How does a small protein grip a surface that is partly greasy and partly charged? The site on this target, a polyketide cyclase/dehydrase/lipid transport protein from Blastococcus colisei, combines a sheet bearing nonpolar and polar side chains with loops that offer aromatic rings, backbone groups and charges. A binder has to cover the greasy parts while finding partners for the polar groups it buries.

Target sequence: MAAEETVRCTNAAGFSVAHPADWSVNRGDVLPGCSWFAAEPFTVPEASDVRLADITLSVQPGTDLFARWPDEIARSTVEVGGRPALRVEQVTGPGFYPEGTPITTYVVDLGPARDGDEVLVADTVGLPGSDHDRNVEVLDAMMASLALDGAGRV

Starting binder, a helical miniprotein: RREFYLEMYRRTRRAIRRLERALEAGDLDAAEEVVDVVAAYNADRRFFYESLRRRFATAREYLEWALGRMRNTAATYEELLQ

Here is the predicted structure of the unmutated complex.
Amino acid sequence: MAAEETVRCTNAAGFSVAHPADWSVNRGDVLPGCSWFAAEPFTVPEASDVRLADITLSVQPGTDLFARWPDEIARSTVEVGGRPALRVEQVTGPGFYPEGTPITTYVVDLGPARDGDEVLVADTVGLPGSDHDRNVEVLDAMMASLALDGAGRV
Amino acid sequence: RREFYLEMYRRTRRAIRRLERALEAGDLDAAEEVVDVVAAYNADRRFFYESLRRRFATAREYLEWALGRMRNTAATYEELLQ
């Protein structure tokens, strides 16, 4: 792991992150560039909820950093990019995904922006065929590398 | 991978039928329950849906938008299976 190369990408919503150099990252045609990441090539489906990447990052409106998550089994508070953040682990019960699907999520409090408070949400969902332990390691490293430019925030 | 996409396609189609029936019956609480289940397990969608709901004038308008998105989701799974 220590020998794995990384490169940085920048998301127009105001963050940059280092990811494995041999991973695929979305082009900016459907979502802002630097949003979806996977070890394998993928496309971003338009106006669709199908998850085709291993890791997703997005800036969303919101302030509810500490809300309980469905099927949550663990949580911890951490610092990401100099901001307060929550790291949540879930294992899904009966529902939409197959029962027993593990999910790791970061919610980073970005504070106020021009149109209200924002969070950065980053996750990986352990769908069948994915390497969830590996993806969690990559997600944790990506969060450790996260940089926020702060432009446009109030 | 293909077996997972087929299962998700089937689950999405089932959710679409439930939402359609609830909307036809005027049972907006049942309709919202369907959408909440579909959205809850995609963390970026949870925040997206919560934010987007506030921008619709009525629950029915939001739910009709959500139905359209679920139909696109099903179409994406169908395309992946070809």

All structures and shifts in binding described here come from a computer model, and none has been measured. Each mutant is compared with the current lead, initially the starting binder, and every change is made in the binder.

Is Phe4 to Val, together with Val38 to Ser, an upgrade? No, it is predicted to be more of a sidegrade. In the first helix, Val4 keeps the old ring's contacts with target Leu127 and Pro128 but loses Pro98, which binder Arg11 now touches. In the second helix, Ser38 lies against target Phe96 just as valine did. Both positions seem to tolerate a smaller side chain.

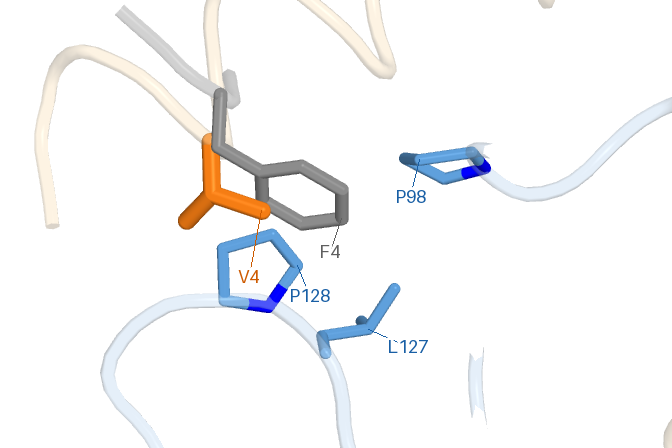
Phe4 to Val beside target Pro98, Leu127 and Pro128, with the old side chain gray, the new one orange and target residues blue. Throughout, dashed lines are the polar contacts of just the one model drawn; the description keeps to bonds found in a majority of the models.

Do Arg11 to His and Arg69 to Glu make the binder stick better? No, predicted binding becomes far worse. Arg11 hydrogen-bonds to the backbone of target Gly95, Phe96 and Tyr97, whereas the shorter histidine keeps only the bond to Phe96. In the fourth helix, Arg69 forms a salt bridge with target Asp49, and glutamate turns that attraction into a meeting of like charges. Either loss could be costly.

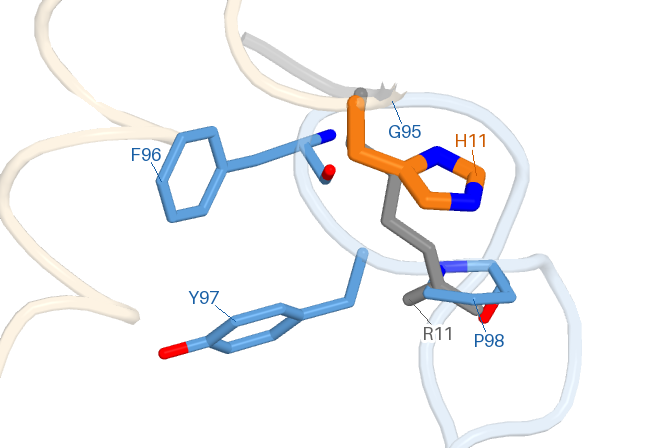
Arg11 to His near target Gly95, Phe96, Tyr97 and Pro98, with the old binder laid onto the new pose.

After Glu33 to Arg and Phe47 to Tyr, does the binder attach better? No, it is expected to attach about as before. Position 33 has no lasting contact with either charge. Phe47, in the third helix, nestles among target Gln60, Trp69, Val107, Val119 and Val121, and tyrosine meets the same residues. Its extra hydroxyl apparently fits without adding anything useful.

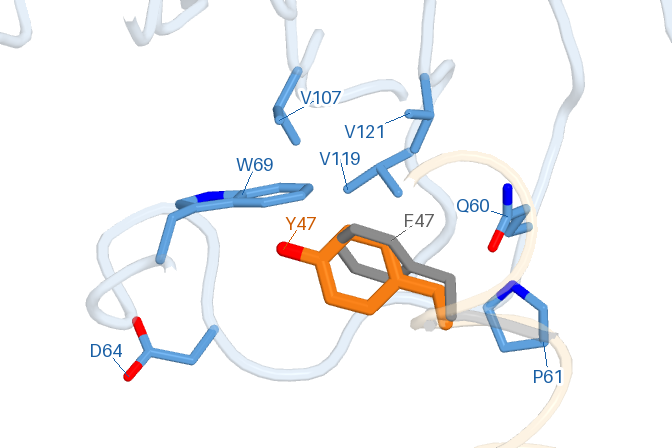
Phe47 to Tyr among target Gln60, Trp69, Val107, Val119 and Val121.

How would you rate Phe4 to Met with Tyr49 to Phe? Very harmful, the model predicts. Met4 retains the same target partners that valine did. Binder Tyr49, however, loses the hydroxyl that bonds to target Asp49, and the remaining ring hardly reaches that residue. Since position 4 has already tolerated a replacement, the missing hydroxyl is the likelier cause, though binder Asn42 and Ala43 also lose hydrogen bonds.

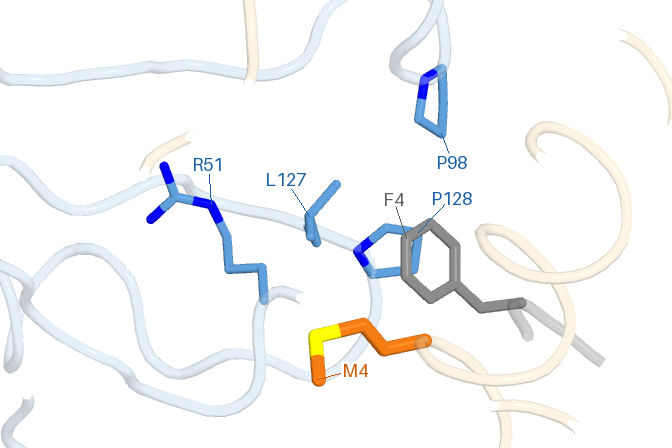
Phe4 to Met near target Pro98, Leu127 and Pro128.

Would Tyr41 to Pro and Asp44 to His be an upgrade? Yes, a predicted upgrade, and this mutant becomes the current lead. In the binder's loop, Pro41 stays against target Tyr97 while giving up tyrosine's contacts with target Asp71 and Thr92. In the third helix, Asp44 sat near another negative charge, target Asp123, whereas His44 hydrogen-bonds to target Ser58 and Gln60. Relieving that repulsion plausibly helps, but proline, which restricts the backbone, may also contribute.

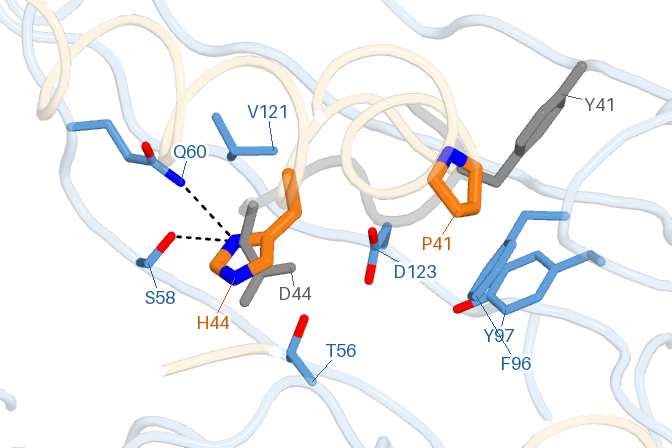
Tyr41 to Pro and Asp44 to His, with target Ser58, Gln60, Tyr97 and Asp123.

In your view, do Val37 to Met and Arg69 to Lys improve binding? No, they worsen it in the model. Met37 rests on target Phe96 as valine did. Lys69 preserves the salt bridge to target Asp49 but drops a hydrogen bond to the backbone of target Ser48. Arginine's broader set of hydrogen-bond donors may suit this loop better, although methionine could share the blame.

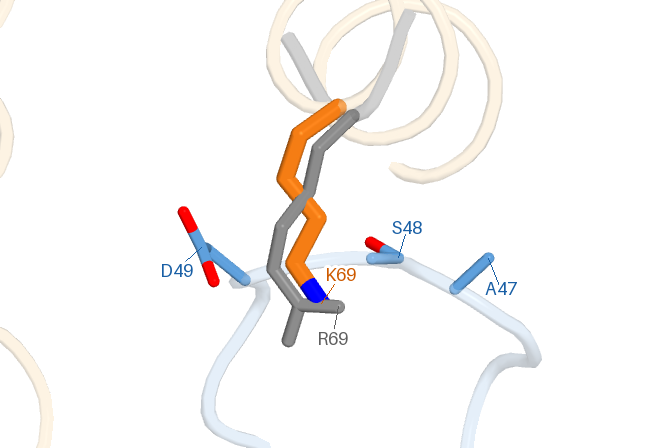
Arg69 to Lys beside target Ala47, Ser48 and Asp49.

Can you say whether the binder attaches better with Asn42 to Met and Asn72 to Phe? It is predicted to attach far less well. Loop residue 42 leaves target Ile103 and Val125 for Phe96. In the fourth helix, Phe72 leans on target Ala47 and Ser48 but cannot replace asparagine's hydrogen bond to the Ala47 backbone. Added greasy surface seems a poor trade for these compact amides.

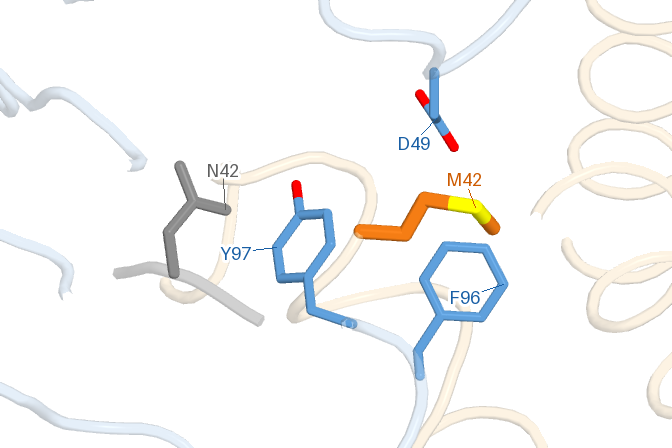
Asn42 to Met with target Asp49, Phe96 and Tyr97, the old binder laid onto the new pose.

What rating would you give Pro41 to Trp with Tyr49 to Arg? Strongly harmful, by prediction. The bulky Trp41 meets target Gly95 and Phe96 instead of Tyr97, and the binder shifts its position. Arg49 might seem a natural partner for target Asp49, yet it makes no stable contact. Both replacements of binder Tyr49 thus lose its hydrogen bond, although here the shift complicates the explanation.

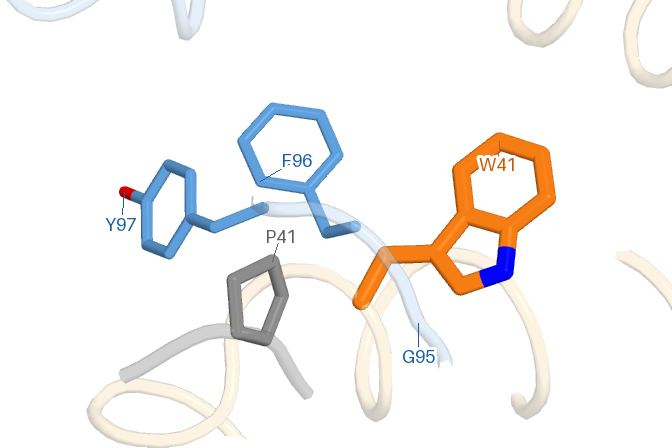
Pro41 to Trp near target Gly95, Phe96 and Tyr97.

Is pairing Asn42 to Ser with Tyr77 to Arg an upgrade? No, it is a large computed downgrade. The shorter Ser42 only grazes target Ile103 and Val125, against which asparagine fitted. In the fourth helix, Arg77 still touches target Val50, but offers that nonpolar residue a flexible, charged chain in place of a ring. Poorer packing at either position could be responsible.

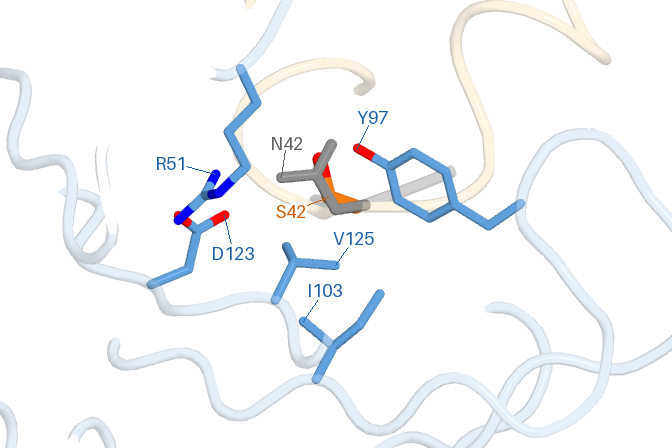
Asn42 to Ser near target Ile103, Asp123 and Val125.

Does the binder stick better with Val37 to Phe and Thr73 to Asp? Yes, predicted binding improves, and this mutant becomes the current lead, keeping Pro41 and His44. Phe37 covers target Gly95 as well as Phe96. Asp73 retains threonine's bond to the backbone of target Asp49, adds one to Ser48 and touches Val50. Elsewhere, binder Tyr5 reaches target Leu52, and His44 bonds to target Thr56. The gains apparently outweigh placing Asp73 near the like charge of Asp49, but neither change can claim sole credit.

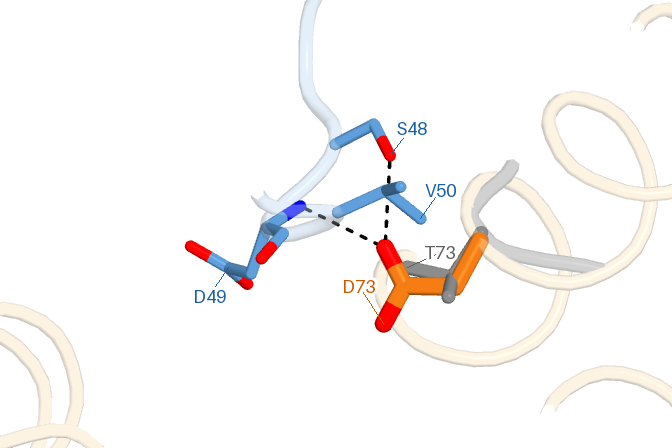
Thr73 to Asp beside target Ser48, Asp49 and Val50.

Following Pro41 to Gln and His44 to Arg, is the attachment any better? No, the model puts it about where it was. Gln41 adds hydrogen bonds to target Asp71 and the backbone of Gly93, Phe96 and Tyr97. Arg44 keeps a bond to target Thr56, loses those to Ser58 and Asp123, and approaches the positive target Arg51. Gains and losses may cancel, or both may matter little.

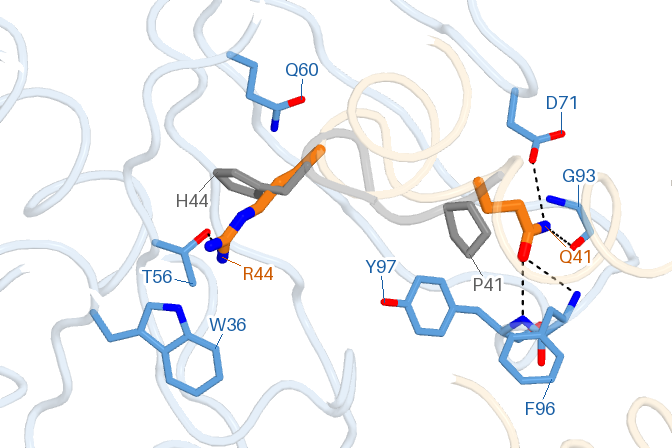
His44 to Arg and Pro41 to Gln, with target Thr56, Gln60, Asp71, Gly93, Phe96 and Tyr97.

How does Phe4 to Tyr rate alongside His44 to Arg? Neutral, the prediction suggests. Tyr4 covers target Pro98, Leu127 and Pro128 just as phenylalanine does. Arg44 again bonds to target Thr56 and sits near Arg51. With no Gln41 to compensate this time, histidine's wider network looks dispensable.

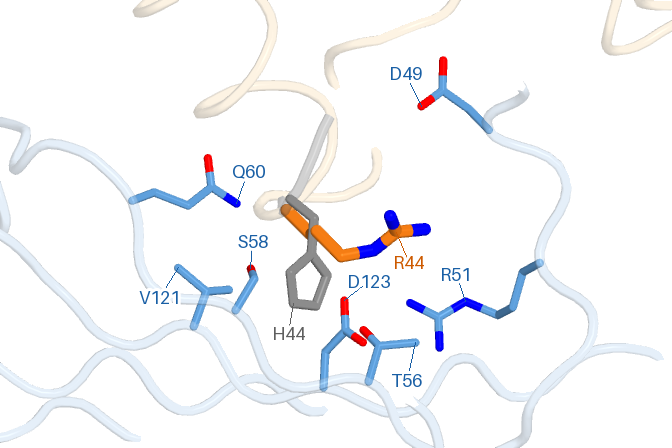
His44 to Arg among target Arg51, Thr56, Ser58, Gln60 and Asp123.

Do Tyr5 to Leu and Arg46 to Tyr amount to an upgrade? No, to a predicted downgrade. Leu5 loses the ring's contact with target Leu52. Arg46, in the third helix, only brushes target Trp69, Pro70 and Gln90, and tyrosine finds no regular partner. The lost packing may matter, as may the lost positive charge near an acidic surface.

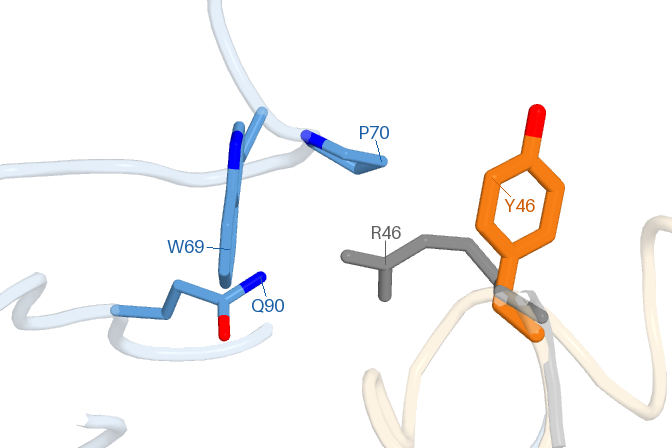
Arg46 to Tyr near target Trp69, Pro70 and Gln90.

Would you expect His44 to Ser and Arg45 to Lys to strengthen binding? Computed binding stays roughly level. Lys45 preserves arginine's salt bridge to target Asp49. Ser44 gives up histidine's hydrogen bonds and simply touches target Val121, while binder Tyr5 loses target Leu52. This suggests that position 44 gains more from shedding aspartate than from any particular bond, and that the Tyr5 contact is not essential.

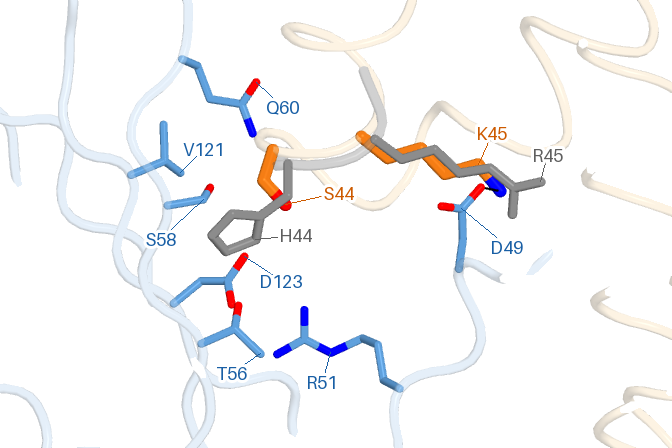
His44 to Ser and Arg45 to Lys, with target Asp49, Thr56, Ser58, Val121 and Asp123.

Could you tell whether Arg46 to Asn and Arg69 to Glu help the binder attach? They leave its predicted attachment much weaker. Asn46 merely skims target Pro70. Glu69 again replaces the salt bridge to target Asp49 with repulsion, and contact with target Ala47 and Ser48 disappears. Both mutants carrying this reversal fare badly, which implicates it, though neither tests it alone.

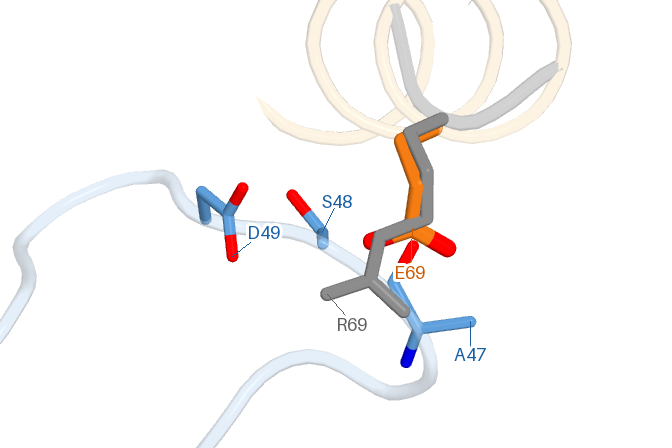
Arg69 to Glu beside target Ala47, Ser48 and Asp49.

What is your rating for Arg46 to Gln with Thr76 to Tyr? Harmful, according to the model. Gln46 scarcely touches target Pro70. In the fourth helix, Tyr76 still contacts target Pro45 and Val50 but swaps threonine's hydrogen bond to Ser48 for one to the Glu46 backbone. The contacts do not clearly explain the decline. Every mutant lacking Arg46 does worse, but each carries a second change.

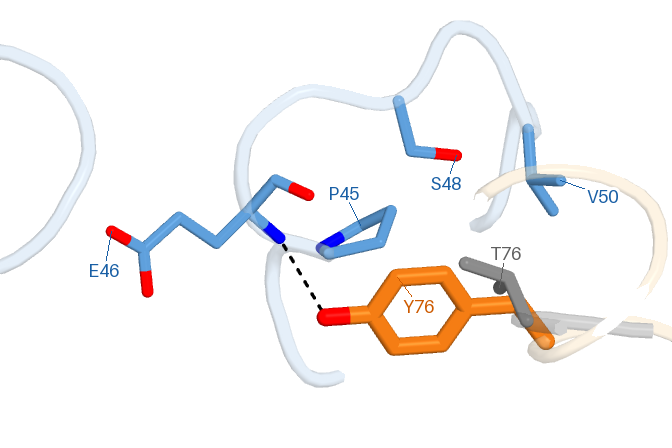
Thr76 to Tyr among target Pro45, Glu46, Ser48 and Val50.

The best design overall carries Val37 to Phe, Tyr41 to Pro, Asp44 to His and Thr73 to Asp. It is predicted to bind far better than the starting binder, and its interface is modelled with confidence.

Final sequence: RREFYLEMYRRTRRAIRRLERALEAGDLDAAEEVVDFVAAPNAHRRFFYESLRRRFATAREYLEWALGRMRNDAATYEELLQ

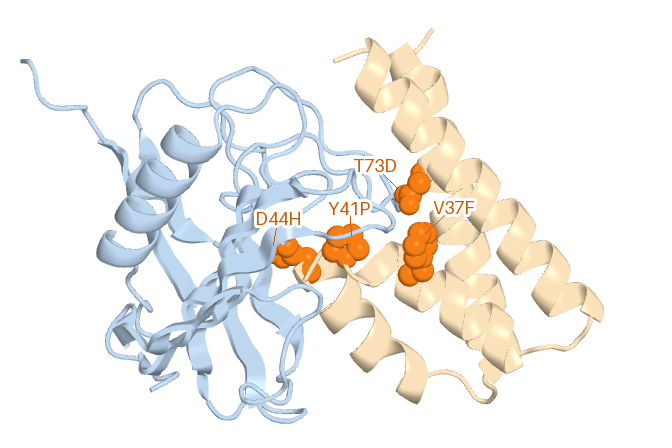
The whole final complex, with the target pale blue, the binder pale orange and side chains that differ from the start as orange spheres.

So what does this target want? The predictions favor surrounding its Asp49 loop with a positive side chain at binder position 45, arginine at 69 and tyrosine's hydroxyl at 49, supported by hydrogen bonds from Asn72, Asp73 and Thr76. They favor an aromatic ring at binder position 47 against the sheet's valines and target Trp69. At the target's Phe96 loop, they favor packing from binder Phe37 and backbone bonds from Arg11. Binder positions 4 and 44 accept some variety, while Asn42, Arg46 and Tyr77 seem best kept.

Because the changes come in pairs, these preferences remain inferences. The predictions argue against acidic residues at binder positions 44 and 69, tryptophan at 41, and trading a well-placed polar group for greasy bulk. A nearby like charge can be acceptable, as at binder Asp73, where the side chain also finds hydrogen-bond partners.